# Antibody mutations against a DUF4936 family protein from Undibacterium

Target sequence: MDCYIYYKAPEASSRQVQVCVQRLFRYLLDHHAVMNNAPLQMPILQRRPESEHGVQTWMEVYRNIPENFAHLAQDAAIASGIIEFLVGDRRLEYFIDADGN

Starting Fv, numbered sequentially along each chain: VH: QVQLPESGPRLVKPSETLSLTCSVSGELRIQLLELDTWIRQHPGKGLEWIGNIYHSGLAIYSPSLKTRLTISIDTSKNQFYLRLNSATAADTAVYYCARAIDLASKDEIGDDGLNVWGQGTTVTVSS VL: DIVMTQSPLSLPVTPGEPASISCRSSQSVNFSESFVALDWYLQKPGQSPQLLIYLASYRASGVPDRFSGSGSGTYFTLKISRVEAEDVGVYYCMQSLQAPNTFGQGTKVEIK

The predicted pose of the binder on its target:
């Protein structure tokens, strides 16, 4: 099961978004390694190439997530301070392989 | 201004526990995912990462020290701790505490890296 | 463990001249496609280390603009455009991608 988390932020806050996400990814990787005694697959931060009215769209991609990952990721996001830089909601979507496996 | 003085016994007998405290003062901003880190430097050698701890209490240890090592935090006292059991002469070093602190204002990009260090404390393990 | 290898280990410099230090990692220290978990530190004689560069290329607060960092993946460079006497000390690169975090051996910069 994969998790996609996306949101918008002002272009002027781009560096702060990246710093917060770097801290967020590090925490999630460390937490998973300690709690599951196994590495989490390296998460990816991506951005749409264009901005709309000075606002960028960001996506965090998490592959093969453990159970209850969404709550951990949301708590870590709040703790990272990223929420103060967002325009609108931080949205989360789950995906599985097309064949249901 | 943020400061990280290290304190604890400077002489430790072999087989005893090395215990250090890092006190954090002058902190203007707390990021709950900030890493509090222990680093040591053996005489005439380079820097060695020992481990770190998150404000949540999640600790990560150097694998070579993990079986003897405990890092802990007391958020009510703004302190974090190093305990290294079964000390040997190989543990003689200068011990540093360090922290990555977001020094950003709303108009500036903050740092990400160990941007505040203690003064270091020399611990000698000898009989 | 990710091994960090610095070159040179000793760098005698003349004030006013440029200097360059390299750091090579045994495996990529890229943290996703957007981040590089590579820092540079300076330890001046008798002092604690201080942060110079984080995320491979960003100067820490208060670091003079004569310092610059570059690189990604496995090869990184710290440059000093015009060395000053206050720049002497031991320079370390550090990876923070995974535990154990590891430092290079250090590059001792001194005035010749």
């Amino acid at each position: 099961m994969d998790c996609y988390i996306y949101y918008k932020a002002p272009e002027a806050s781009s560096r702060q978004v990246q710093v917060c996400v770097q801290r967020l990814f590090r925490y999630l990787l460390d937490h998973h390694a300690v709690m599951n005694n196994a590495p989490l697959q390296m998460p990816i931060l991506q951005r749409r190439p264009e901005s709309e009215h000075g606002v960028q769209t960001w996506m965090e991609v998490y592959r093969n997530i453990p159970e209850n990952f969404a709550h951990l990721a949301q708590d870590a996001a709040i703790a990272s301070g990223i929420i103060e830089f967002l325009v609108g909601d931080r949205r989360l979507e789950y995906f599985i392989d097309a064949d249901g496996n | 201004q943020v400061q990280l003085p290290e304190s604890g016994p400077r002489l430790v007998k072999p087989s005893e526990t090395l215990s250090l405290t890092c006190s954090v003062s002058g902190e203007l901003r707390i990021q709950l995912l900030e890493l509090d880190t222990w680093i040591r430097q053996h005489p005439g050698k380079g820097l060695e990462w020992i481990g770190n701890i998150y404000h949540s209490g999640l600790a990560i240890y150097s694998p070579s020290l993990k079986t003897r090592l405990t890092i802990s935090i007391d958020t009510s006292k703004n302190q974090f701790y190093l305990r290294l059991n079964s000390a040997t002469a190989a543990d003689t070093a200068v011990y540093y505490c360090a922290r990555a602190i977001d020094l950003a204002s709303k108009d500036e990009i903050g740092d990400d890296g160990l941007n505040v260090w203690g003064q270091g404390t020399t611990v000698t393990v000898s009989s | 463990d990710i091994v960090m290898t610095q070159s040179p280990l000793s760098l005698p410099v003349t004030p006013g001249e440029p200097a360059s230090i390299s750091c090579r990692s045994s495996q990529s220290v890229n943290f996703s496609e957007s981040f590089v978990a590579l820092d540079w530190y300076l330890q001046k004689p008798g002092q604690s280390p201080q942060l110079l560069i984080y995320l491979a290329s960003y100067r820490a607060s208060g670091v003079p603009d004569r310092f610059s960092g570059s690189g990604s993946g496995t090869y990184f460079t710290l440059k000093i455009s015009r060395v000053e006497a206050e720049d002497v000390g031991v320079y370390y690169c550090m990876q923070s991608l995974q535990a154990p975090n590891t430092f290079g051996q250090g590059t001792k910069v001194e005035i010749k």

All structures and effects described here were predicted, and none came from binding measurements.

## Heavy L33E + I109Y, light F35L + Y58K

Heavy Leu33 contacted target Tyr27, Ala79 and Ser80, and heavy Ile109 and light Tyr58 met target Arg15. Light Phe35 lay against target Gln18, Val21, Gln22, Phe25 and Leu45. Predicted affinity was neither raised nor lowered, and the starting Fv remained the working design. Light Leu35 kept all of phenylalanine's partners, suggesting that an aliphatic side chain could cover this patch.

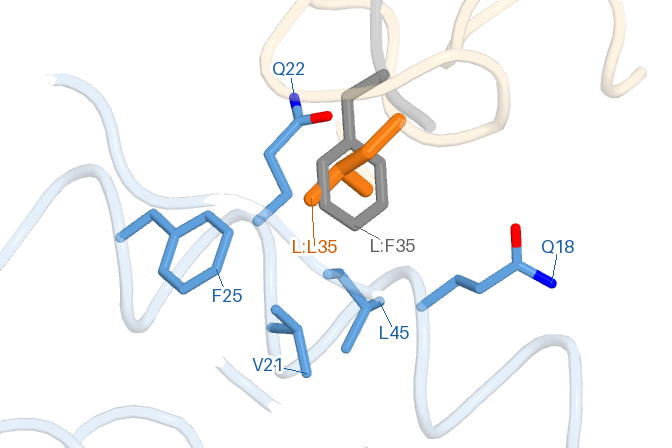
Light F35L by target Val21, Phe25 and Leu45, with the old side chain gray, the new one orange and target residues blue. Each close-up shows one of several predicted models, with close polar atoms joined by dashes; the text goes by what most predictions agree on, which may be fewer bonds.

## Heavy L33I + Y54F, light S34G + Y58W

Besides heavy Leu33 and light Tyr58, this mutant replaced heavy Tyr54, which hydrogen-bonded to target Asp30, and light Ser34, which bonded to the target Leu45 backbone. The predicted hold was looser. Heavy Ile33 and light Trp58 reached more of the target, but probably could not compensate for the lost hydroxyl bonds.

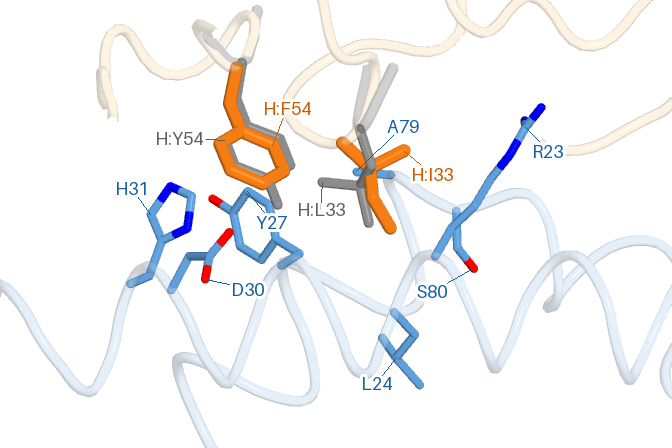
Heavy L33I + Y54F near target Tyr27, Asp30 and Ala79.

## Heavy Y54H + S56L + S105W + E108L

Heavy Tyr54 met target Tyr27 and Asp30, heavy Ser56 grazed Tyr27, and heavy Ser105 and Glu108 grazed target Gln16. The mutations weakened the modelled interaction. Heavy His54 still bonded to Asp30, so that bond alone was insufficient. Heavy Trp105 and Leu108 found no stable partners, possibly leaving hydrophobic surface exposed.

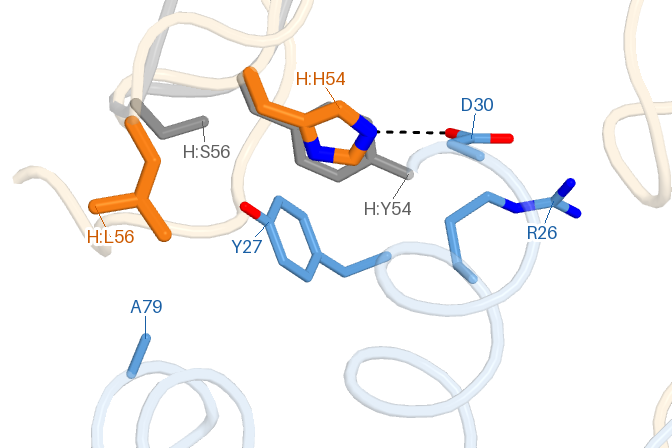
Heavy Y54H + S56L near target Tyr27 and Asp30.

## Heavy L33V + Y54V + D111Y, light Y58R

Heavy Leu33 and Tyr54 both touched target Tyr27, heavy Asp111 made a backbone hydrogen bond with target Arg23, and light Tyr58 contacted target Arg15. The result was a large decline in predicted binding. No reliable pose emerged, so the cause remained uncertain.

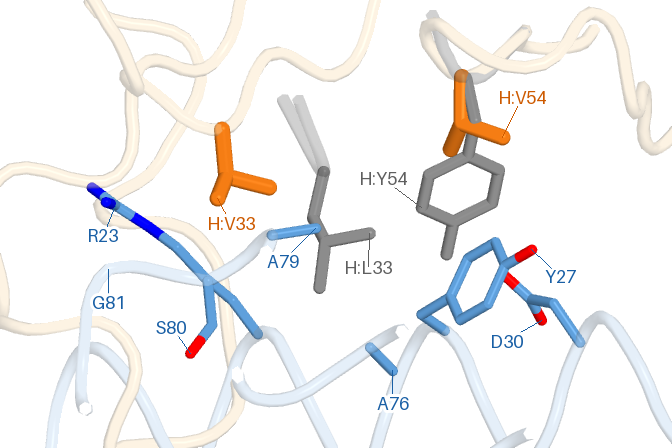
Heavy L33V + Y54V, laid onto the earlier design's pose, near target Tyr27, Asp30 and Ala79.

## Heavy Y54F, light S32T

Heavy Tyr54 bonded to target Asp30, while light Ser32 skimmed target Pro43, Ile44 and Leu45. Computed binding deteriorated. Heavy Phe54 preserved the packing but had no hydroxyl for the carboxylate. That was a plausible cause, although light S32T was not tested separately and light Ser96 also lost a bond to target Arg26.

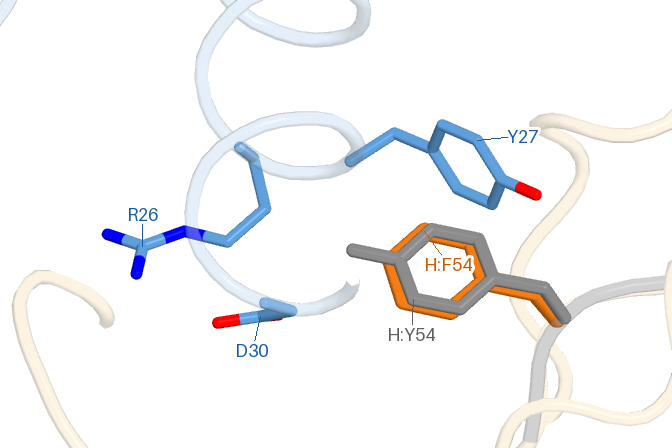
Heavy Y54F beside target Tyr27 and Asp30.

## Light F35Y + Y58F

Light Phe35 covered the patch around target Phe25, and light Tyr58 met target Arg15. The mutant was predicted to bind about as well as the working design, which was retained. Light Tyr35 contacted only target Val19 and Gln22, a loss perhaps offset by a new bond from light Ser34 to target Gln18. Light Phe58 kept the Arg15 contact.

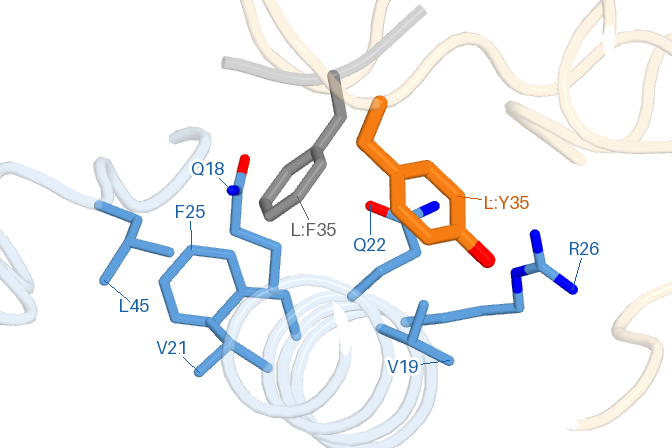
Light F35Y near target Val19, Gln22 and Phe25.

## Heavy A104P, light E33N

Heavy Ala104, in CDR-H3, only brushed target Gln16, and light Glu33 had no stable partner. Predicted affinity rose, and this mutant became the working design. Heavy Pro104 settled against target Gln16, Val19, Cys20 and Phe85, while light Asn33 reached target Ile44. Proline's rigid, nonpolar ring probably suited this largely hydrophobic site, though either mutation could have contributed. The gain came despite a lost salt bridge between heavy Asp102 and target Arg23.

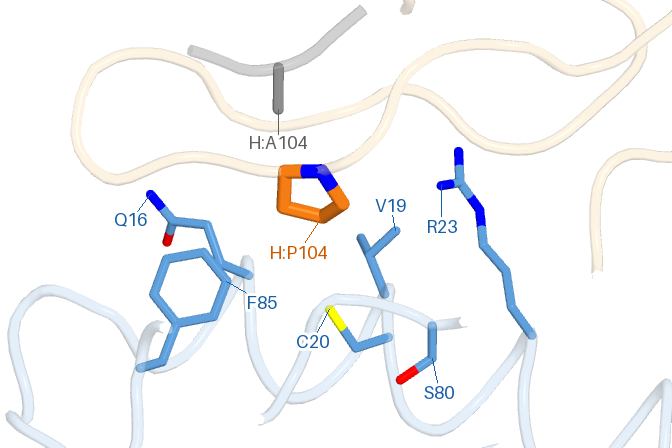
Heavy A104P near target Val19, Cys20 and Phe85, with the old binder laid onto the new pose.

## Heavy Y54L + D112A, light Y58G + S96T

Heavy Tyr54 bonded to target Asp30, and heavy Asp112 to target Gln22 and Arg23. Light Tyr58 contacted target Arg15, and light Ser96 bonded to target Arg26. The modelled hold loosened. Heavy Leu54 kept only target Tyr27, and the other new residues made marginal contact. Losing polar bonds along the target helix probably explained the decline.

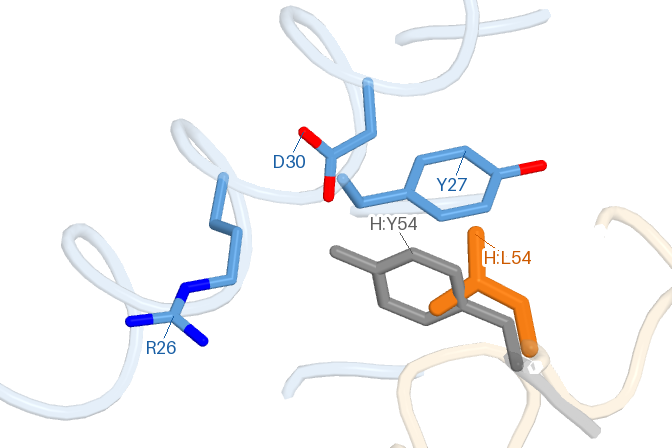
Heavy Y54L beside target Tyr27 and Asp30.

## Heavy Y54L + L103V + I109F, light N33Y

Alongside heavy Tyr54, this mutant replaced heavy Leu103, which skimmed target Arg23 and Ala79 to Gly81; heavy Ile109, on target Arg15 and Gln16; and light Asn33, on target Ile44. The predicted interaction weakened greatly. The pose was too uncertain to assign a cause.

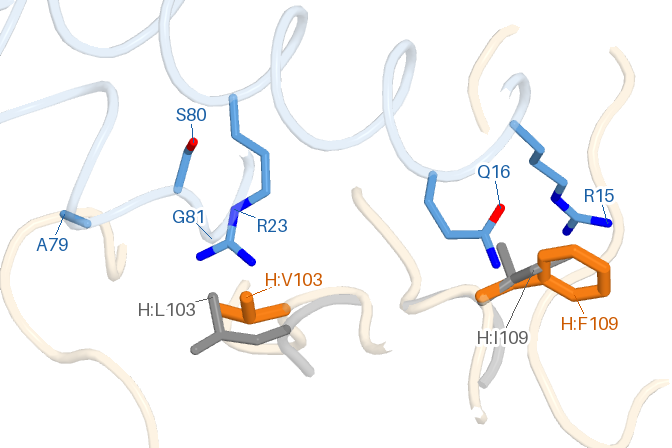
Heavy I109F + L103V near target Arg15, Gln16, Arg23 and Ser80.

## Heavy E34S + A100F

Neither heavy Glu34 nor heavy Ala100 touched the target consistently. The mutations produced no real shift in predicted binding and were not kept. Heavy Phe100 reached target Arg23, but this added contact brought no evident net benefit.

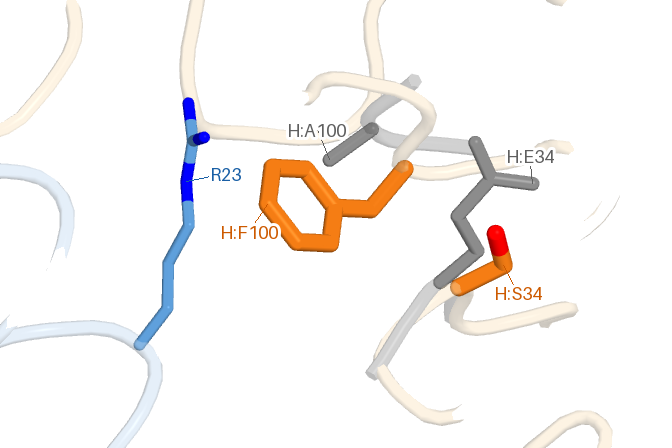
Heavy A100F + E34S near target Arg23.

## Heavy L33A + A100F + I101G + I109P

Heavy Leu33 contacted target Arg23, Tyr27, Ala79 and Ser80, and heavy Ile109 met target Arg15 and Gln16. Heavy Ala100 and Ile101 lacked stable partners. Computed binding improved, and all four mutations were carried forward.

Heavy Phe100 now lay against target Arg26, where an aromatic ring can complement a guanidinium group. Heavy Ala33 kept Arg23 and Ala79, heavy Pro109 kept Arg15, and heavy Tyr54 and Ser56 gained target His31. The smaller side chains and altered CDR-H3 backbone may have improved the fit, but no mutation was isolated.

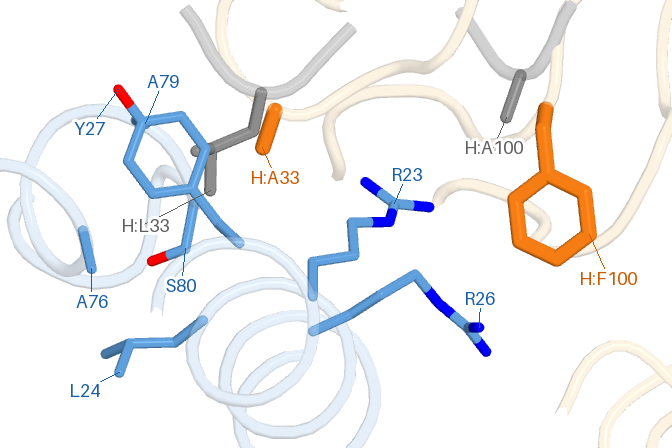
Heavy L33A + A100F near target Arg23, Arg26, Tyr27 and Ala79.

## Heavy L103P, light F35K

Heavy Leu103 was marginally in contact near target Arg23 and Ser80, while light Phe35 covered the Phe25 patch. The mutant was predicted to be as good a binder as the working design, which stayed in place. Light Lys35 kept only target Gln18. Closer packing of heavy Pro103 on Arg23 and Ser80 may have compensated.

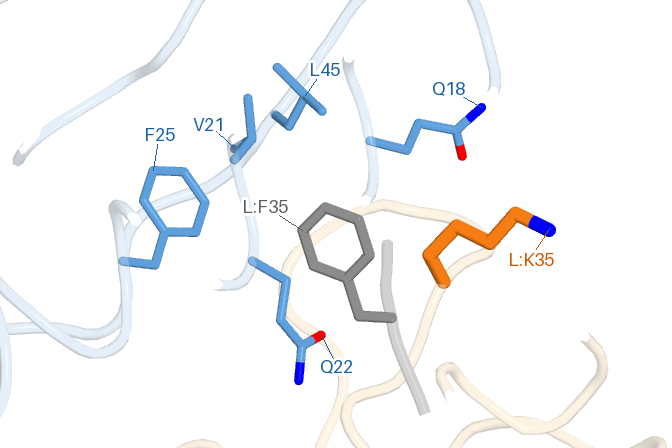
Light F35K near target Gln18, Phe25 and Leu45.

## Heavy G110T, light F31Y + S32V + S34M

Heavy Gly110 grazed target Val19 and Arg23. Light Phe31 lay against target Gln22, Phe25, Arg26, Leu29 and Met42, and light Ser32 and Ser34 bonded to the target backbone at Pro43 and Leu45, respectively. Predicted affinity fell sharply. Light Tyr31 kept only Leu29 and Met42, and both serine bonds disappeared. Nonpolar replacements probably left those backbone groups unsatisfied.

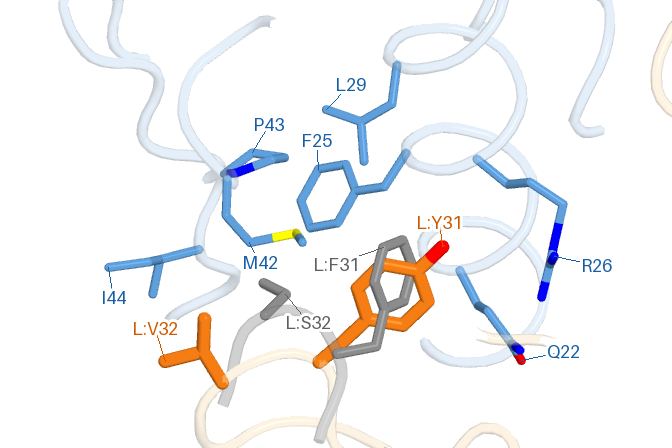
Light F31Y + S32V near target Phe25, Leu29, Met42 and Pro43.

## Heavy S105D + P109I

Heavy Ser105 brushed target Gln16 and Phe85, and heavy Pro109 contacted target Arg15. The modelled hold became much looser. Heavy Ile109 regained Gln16, but heavy Tyr54 and Ser56 lost target His31. Heavy Asp105 lay near target Glu84, so charge repulsion was a possible cause, as was losing proline's constraint on the loop.

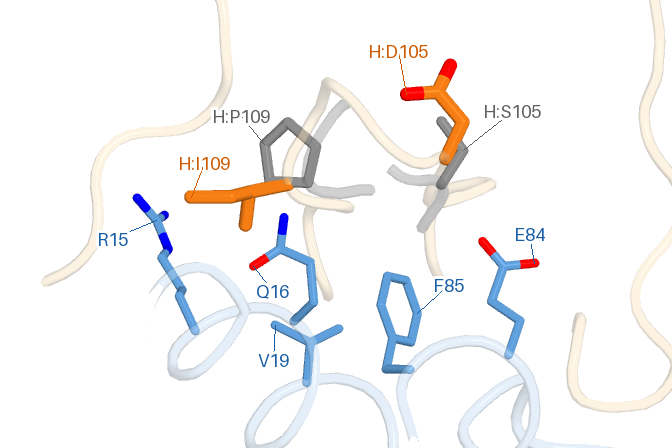
Heavy P109I + S105D near target Arg15, Gln16, Glu84 and Phe85.

## Heavy H55Y + I60K

Heavy His55 had no stable partner, and heavy Ile60 rested against target Asp30. The pair strengthened the predicted interaction and was kept. Heavy Lys60 preserved the packing and added a salt bridge to Asp30, the likelier source of the gain, since heavy Tyr55 made no lasting contact.

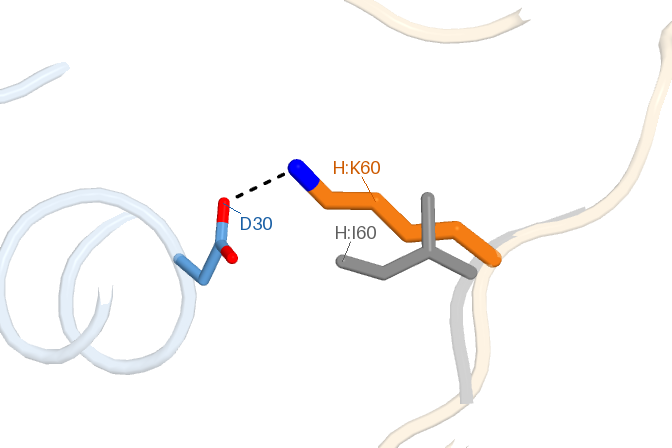
Heavy I60K beside target Asp30.

## The resulting design

The best design carried heavy L33A + H55Y + I60K + A100F + I101G + A104P + I109P and light E33N. It was predicted to bind far better than the starting Fv, with a confidently modelled interface.

Final sequence: VH: QVQLPESGPRLVKPSETLSLTCSVSGELRIQLAELDTWIRQHPGKGLEWIGNIYYSGLAKYSPSLKTRLTISIDTSKNQFYLRLNSATAADTAVYYCARFGDLPSKDEPGDDGLNVWGQGTTVTVSS VL: DIVMTQSPLSLPVTPGEPASISCRSSQSVNFSNSFVALDWYLQKPGQSPQLLIYLASYRASGVPDRFSGSGSGTYFTLKISRVEAEDVGVYYCMQSLQAPNTFGQGTKVEIK

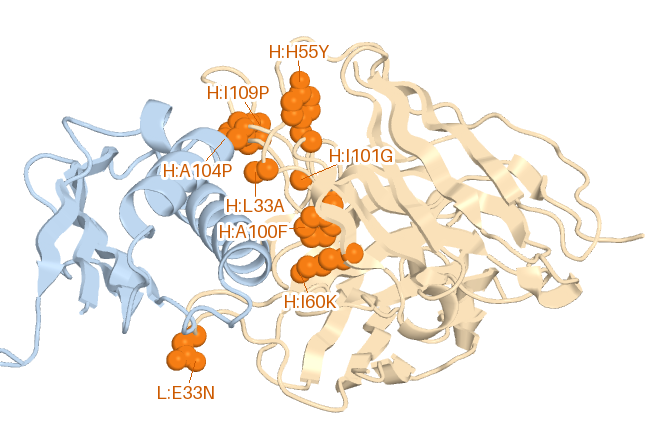
The final complex, with the target pale blue, the binder pale orange and side chains that differ from the start as orange spheres.

## What the predictions favor

The predictions favored polar partners for target Asp30 and His31: tyrosine at heavy 54, serine at heavy 56 and lysine at heavy 60. Every mutant replacing heavy Tyr54 fared worse, though each carried other mutations. Target Arg26 was met by heavy Phe100 and light Ser96, and target Gln22 by heavy Asp112.

The hydrophobic sites favored proline at heavy 104, against target Cys20 and Phe85, and phenylalanine at light 31, against target Phe25, Leu29 and Met42. The neighboring target backbone favored small hydroxyl side chains at light 32 and 34. Alanine at heavy 33, glycine at heavy 101 and proline at heavy 109 were favored as a set with heavy Phe100, whereas light 35 and 58 tolerated several substitutions.

The predictions argued against trading hydrogen bonds for nonpolar bulk, adding large hydrophobic residues with no partner and, more tentatively, placing an acid near target Glu84.